Researcher: The target is a GAF domain-containing protein from the FCB group, possibly just one domain of it.

Target sequence: MAEKPMYREMMTDLERTVSEGGTAEEVLKAVCDYLCREHPECDWAGYYLVDPSAEGELFLGPYAGAPTEHDRIRFGEGVCGQAASGLKTFLVDDVAEEDNYLSCSPEVRSEIVVPVFHEGVLAGEIDLDSHHISGFGPEDGEFLEWLAGLTAEFADRARKGEGGS

Starting 79-residue minibinder: RRYRMPDKYLDTMEIDGRTYHLLADFKGDIITVYVYELDPETLVPKRIGKVEMDYDPEDEVDDELLDEIFERAAREVLQ

Predicted structure:
Amino acid sequence: MAEKPMYREMMTDLERTVSEGGTAEEVLKAVCDYLCREHPECDWAGYYLVDPSAEGELFLGPYAGAPTEHDRIRFGEGVCGQAASGLKTFLVDDVAEEDNYLSCSPEVRSEIVVPVFHEGVLAGEIDLDSHHISGFGPEDGEFLEWLAGLTAEFADRARKGEGGS
Amino acid sequence: RRYRMPDKYLDTMEIDGRTYHLLADFKGDIITVYVYELDPETLVPKRIGKVEMDYDPEDEVDDELLDEIFERAAREVLQ
């Protein structure tokens, strides 16, 4: 992973945020708030979580930024649904070029979605939106994949209602 | 300074018209490879198996090693 000073500072801060604890939902919310505050291109950050009782569905977990109408997403639908079906990071430079895009806000121009695995199970996804075209790059993918690992247990707990372990 | 290394690697294979995803998870001296089959109707990847392998954490993780790991896991799960 690239070692730009910005990513090193964010990684240190996020490790502290997660170690300071709280409920799983509180930790994920604090992560989303941090990303929107400290990442210069992040205008919206959220976790979409795999619904343990509804196969093939994601639901909106903790987030920061403007409210969205997409509180549930089916696998295969939109960038998030495609990332869930493909089990991979999607880096979208320009949402206008995506045939299978769920429009959350007219201000969103680019998006990155990173899967969150906990013990070989897809627990959810980290979804970041930017109001700029090409707001995210490959180094953001590496950083968010690291963050997905850091927060995986919390995503799994949150989707199960905190007491699920 | 904490060593940070990628601990997960992904690959996708198409075998006889079906899509499979493989996730290699490196933890200490063990690699666990999870194998998923994509349901073509629901588009849900379902985990269909896993394979554990011994790994020397001092060894370099390169494309040749990853290819071998994924090929072995596919053979064991999809045979």

How does the binder sit?

Modeller: Every structure and binding effect here is inferred by computation, not observed. The binder lays its strands and loops against the target. Its L10 and L23 meet target F117, and Y34 lies against E119 and G120. Binder H21, Y36, L38 and P45 gather around the target's S85–L87 stretch, with P45 and V44 also reaching F75. Binder H21 and L43 hydrogen-bond to S85, Y36 to the G120 backbone, and R47 to the E119 and G120 backbone. Binder R2 and K46 form salt bridges with target E15 and E55, respectively.

Researcher: Taking that as the parent sequence, what does Y34->K + V44->I do?

Modeller: Predicted binding is greatly reduced. On the third strand, K34 only grazes target E119 and G120, suggesting that a flexible lysine covers them less well than a flat ring. Loop residue I44 trades target F75 for G56, and binder R47 loses its hydrogen bonds.

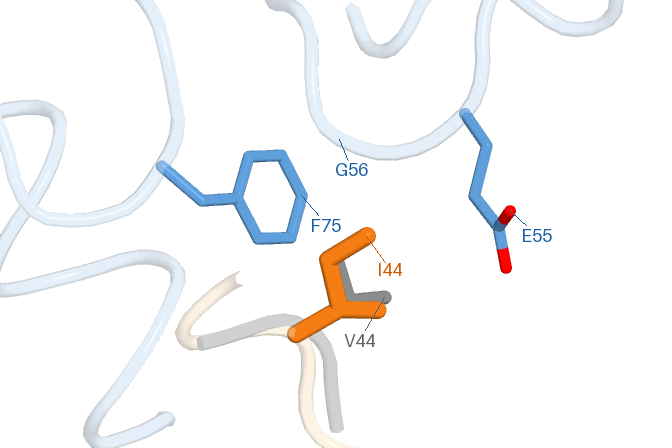
V44->I beside target E55, G56 and F75, with the old side chain gray, the new one orange and target residues blue. Dashes in these pictures mark polar contacts in a single prediction; only those that persist from model to model count as bonds in the text.

Researcher: And Y34->N + P45->L?

Modeller: This mutant is predicted to bind far more weakly. It has no reliable placement, so new contacts cannot be read. It gives up both the tyrosine ring and a rigid loop proline nestled against target F75, S85 and L87; either could matter.

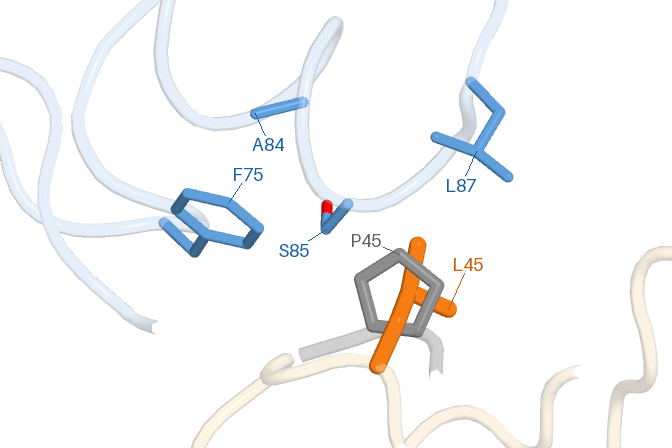
P45->L with target F75, A84, S85 and L87.

Researcher: What about Y3->V + H21->K?

Modeller: The modelled interface improves, and this becomes the parent sequence. Near the binder's N-terminus, V3 reaches target E145, where tyrosine made no lasting contact. Second-strand K21 keeps L87 but gives up G86 and the S85 hydrogen bond. Binder L38 moves from S85 to G86 and L87, and Y36 gains F117. Better nonpolar packing may explain it, though neither swap can be credited alone.

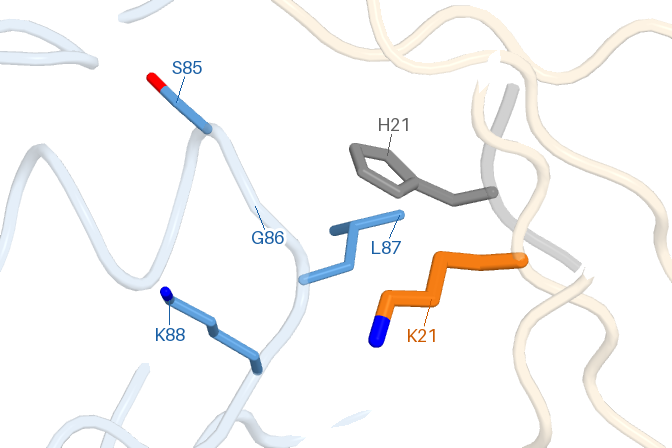
H21->K with target S85, G86, L87 and K88.

Researcher: How does P6->W + L23->F fare?

Modeller: It is expected to hurt badly. Loop residue 6 leaves target W146 and G149 for F117, while second-strand residue 23 loses F117. The binder shifts, undoing the new Y36 and L38 contacts. Two larger rings may be too much for this patch.

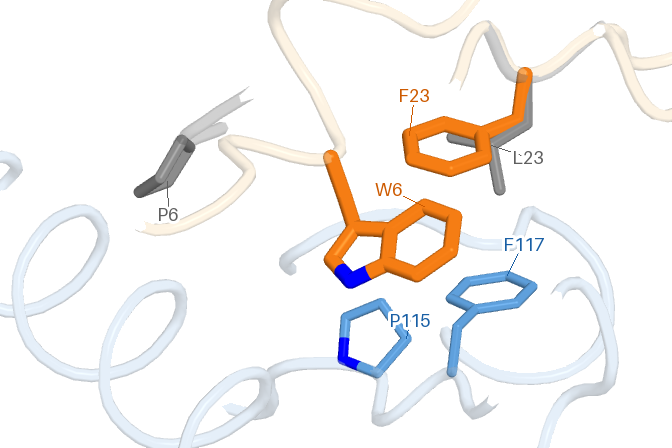
P6->W + L23->F near target P115 and F117, with the old binder laid onto the new pose.

Researcher: And V3->D + L23->V?

Modeller: The modelled interface deteriorates sharply. D3 loses target E145, plausibly through repulsion between like charges, and the shorter V23 only brushes L87 and F117. The binder shifts here too. Leucine may fit position 23 better than either a larger or a smaller side chain.

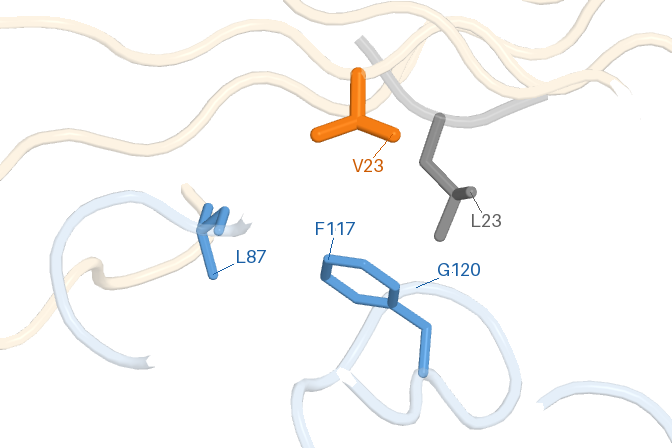
L23->V with target L87, F117 and G120.

Researcher: What happens with L10->F + L38->R?

Modeller: Predicted binding is much reduced. First-strand F10 still meets target F117, but loop residue 38, now charged, leaves G86 and nonpolar L87 for S85. The binder moves, losing hydrogen bonds from L43 to S85 and from R47 to G120.

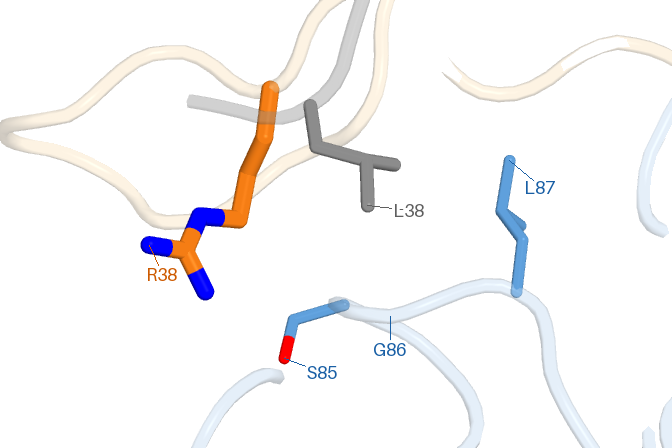
L38->R with target S85, G86 and L87.

Researcher: What of K8->W + E68->R?

Modeller: The pair is predicted to improve binding and is carried forward. On the first strand, K8 hardly reached target F117, whereas W8 rests against F117 and E145 and hydrogen-bonds to the E145 backbone. Tryptophan offers both a broad surface and a hydrogen-bond donor. Binder R4 also gains a salt bridge to E15, though Y36 loses F117. Helical residue 68 stays off the target, so W8 is the likelier contributor, without being isolated.

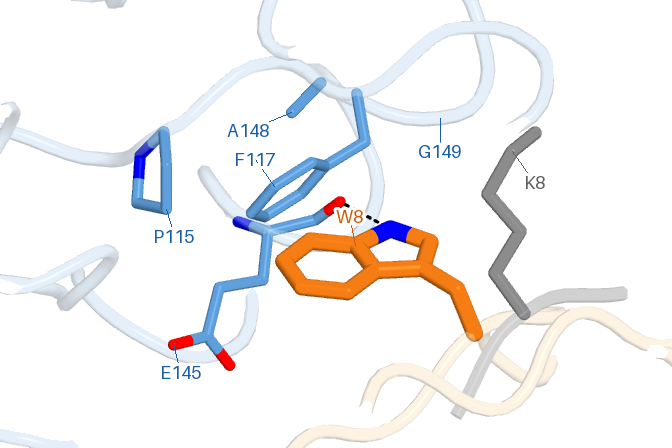
K8->W with target P115, F117, E145, A148 and G149.

Researcher: How about L10->I + K21->V?

Modeller: The mutant is predicted to bind much more weakly. I10 retains target F117 and V21 retains L87, but binder W8 loses its hydrogen bond and R4 loses M11. The swapped residues' own contacts don't explain the drop.

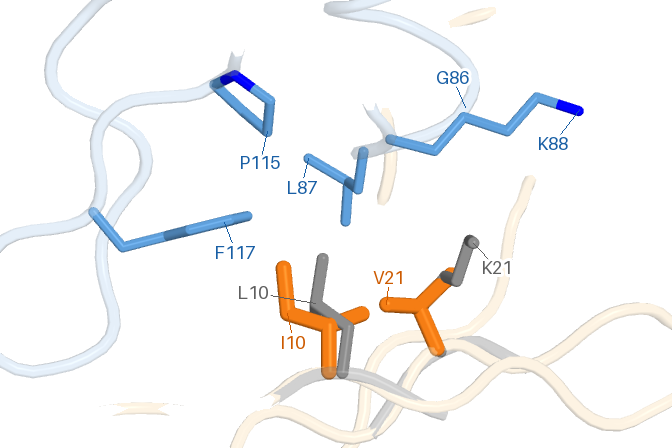
K21->V + L10->I with target G86, L87, K88, P115 and F117.

Researcher: And L10->Y + L43->F?

Modeller: These swaps are predicted to impair binding severely. Y10 abandons target F117 for K88 and a hydrogen bond to the T89 backbone. Loop residue F43 adds F75 and G76, but binder W8 loses its hydrogen bond and L38 slips from G86 and L87 to S85. The new contacts apparently cannot replace the old.

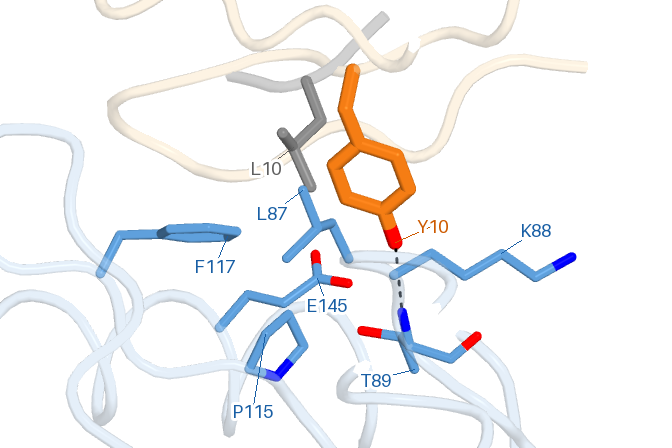
L10->Y with target L87, K88, T89, P115, F117 and E145.

Researcher: What does Y34->H + L43->W give?

Modeller: A large deterioration of the modelled interface. The smaller H34 keeps target G120 but loses E119. W43 adds F75 and G76, while binder R4 loses M11 and E15, and W8 its hydrogen bond. Gains at one edge may come at the other's expense.

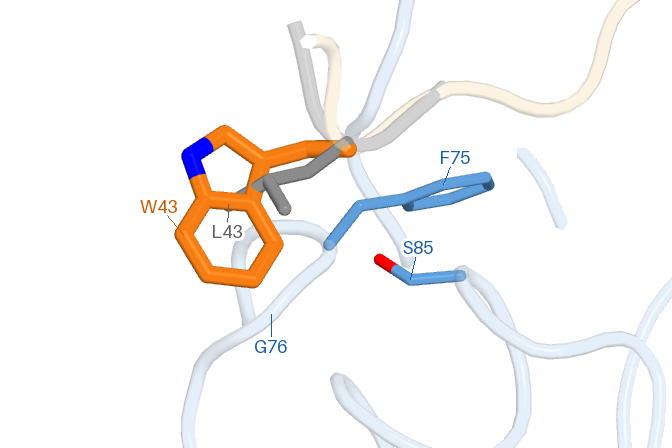
L43->W with target F75, G76 and S85.

Researcher: And L10->F + L38->F?

Modeller: Predicted binding is strongly reduced. F10 keeps target F117, F38 leaves G86 and L87 for S85, and binder R4 loses M11 and E15. Arginine at 38 moved likewise, so length or bulk may matter more than charge. Both mutants carry F10, however, which could be responsible.

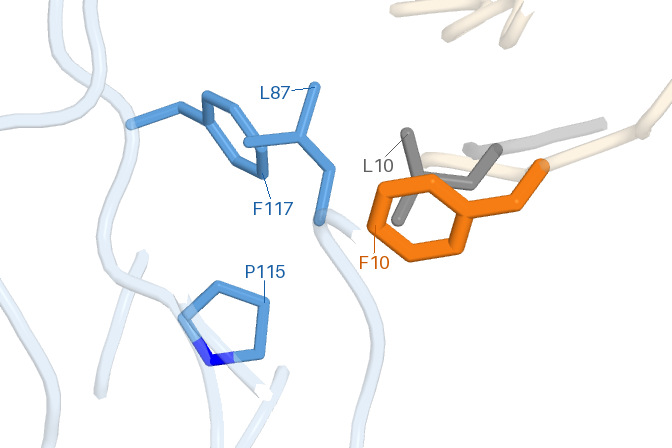
L10->F with target L87, P115 and F117.

Researcher: What about L43->P + P45->Q?

Modeller: That is expected to hurt. P43 touches target F75 but loses the backbone hydrogen bond to S85; proline has no amide hydrogen to donate. Q45 bonds to the S85 backbone and keeps L87, but loses F75. Binder L38 also loses G86 and L87, so the loop may sit less snugly.

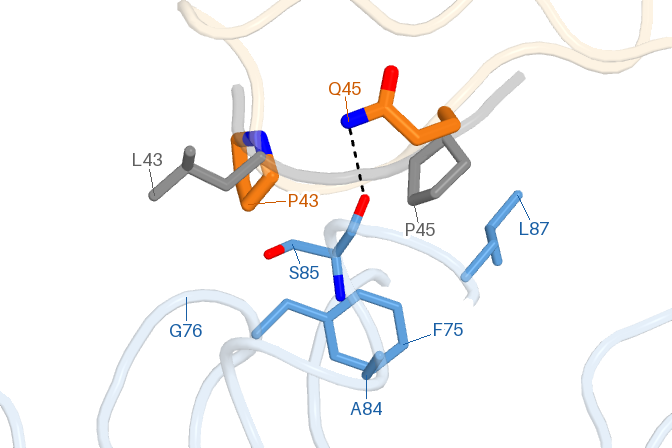
P45->Q + L43->P with target F75, G76, A84, S85 and L87.

Researcher: How does M13->R + Y55->W do?

Modeller: Predicted binding is improved, making this the parent sequence. Neither first-strand residue 13 nor loop residue 55 holds a contact with the target, before or after. Binder W8 gains target P115, and L43 exchanges its S85 hydrogen bond for contact with F75. Any benefit seems indirect, and the contacts leave its cause unclear.

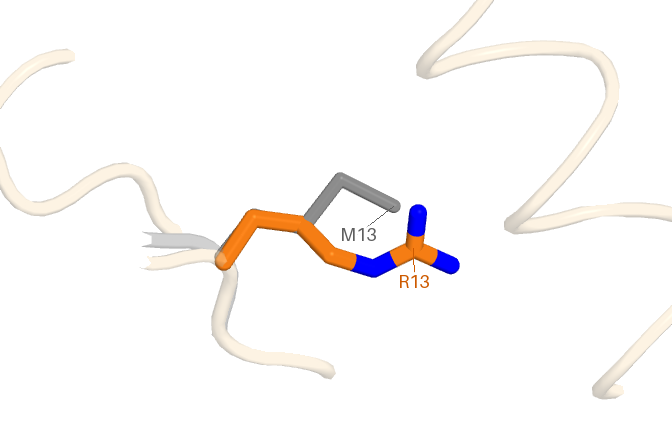
M13->R, with no target residue close enough to be drawn.

Researcher: And P6->Y + V44->Y?

Modeller: Binding is predicted to be far weaker. Y6 keeps target W146 and makes a backbone hydrogen bond to E145, while Y44 adds F75 to its E55 contact. But the binder shifts, and R4 loses M11 and T12. As with tryptophan at 6, a large ring may disturb the fit.

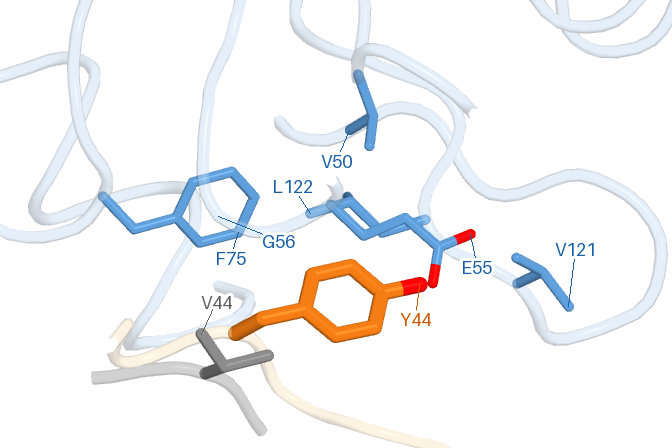
V44->Y with target V50, E55, G56, F75, V121 and L122.

Researcher: What happens with Y36->L + P45->E?

Modeller: The modelled interface deteriorates greatly, leaving no dependable pose. Third-strand Y36 had covered target L87 and hydrogen-bonded to the G120 backbone, which leucine's side chain cannot do. Glutamate at 45 would bring charge to nonpolar F75 and L87. Both explanations are plausible.

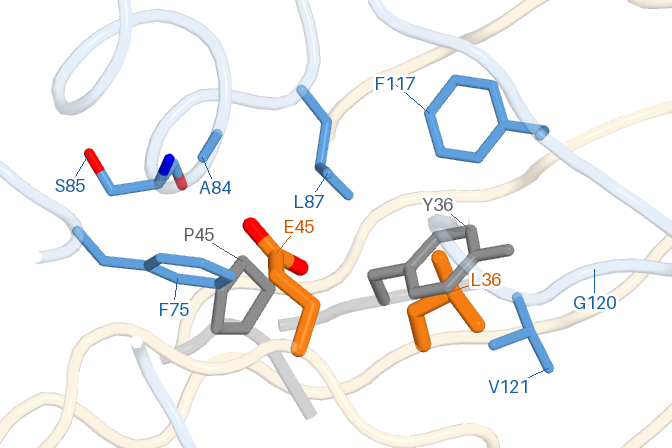
P45->E + Y36->L with target F75, A84, S85, L87, F117, G120 and V121.

Researcher: And R4->H + P6->I?

Modeller: Predicted binding is essentially unchanged, so the parent sequence stays. I6 preserves proline's contacts with target E145 and W146. H4 loses arginine's contacts with M11, T12, E15 and W146, salt bridge included. That loop contact may be dispensable, unless I6 compensates.

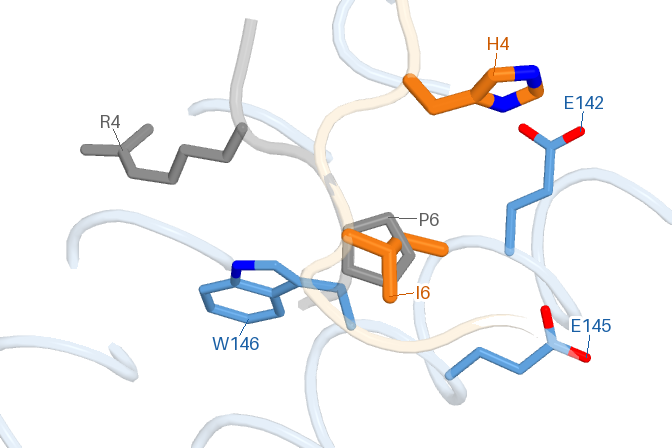
R4->H + P6->I near target E142, E145 and W146, with the old binder laid onto the new pose.

Researcher: Which design is best overall?

Modeller: The one carrying Y3->V + K8->W + M13->R + H21->K + Y55->W + E68->R. It is predicted to bind much more tightly than the start, with a confidently modelled interface.

Final sequence: RRVRMPDWYLDTREIDGRTYKLLADFKGDIITVYVYELDPETLVPKRIGKVEMDWDPEDEVDDELLDRIFERAAREVLQ

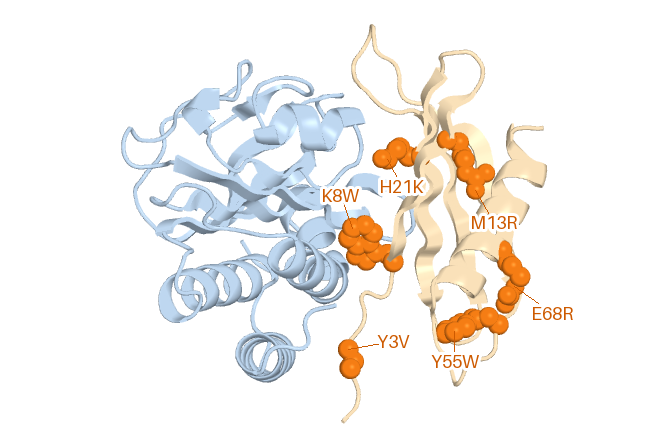
The final complex, target pale blue and binder pale orange, with side chains that differ from the start as orange spheres.

Researcher: What does this target want from a binder?

Modeller: The predictions favor well-fitted nonpolar cover of target F117 and L87, supported by hydrogen bonds to the target's backbone. On the binder, that means tryptophan at 8 and leucines at 10 and 23 around F117, then lysine at 21, tyrosine at 36, leucine at 38 and proline at 45 around L87. They also favor tyrosine at 34 against target E119 and G120, and aliphatic residues at 43 and 44 near F75 and E55. Proline or isoleucine suits position 6 beside target W146, while arginine at 4 appears optional.

They disfavor large rings at binder positions 6, 10, 23, 38, 43 and 44, acidic residues at 3 and 45, and replacing Y34, Y36 or P45. Because every swap came paired, these preferences for individual positions remain inferences.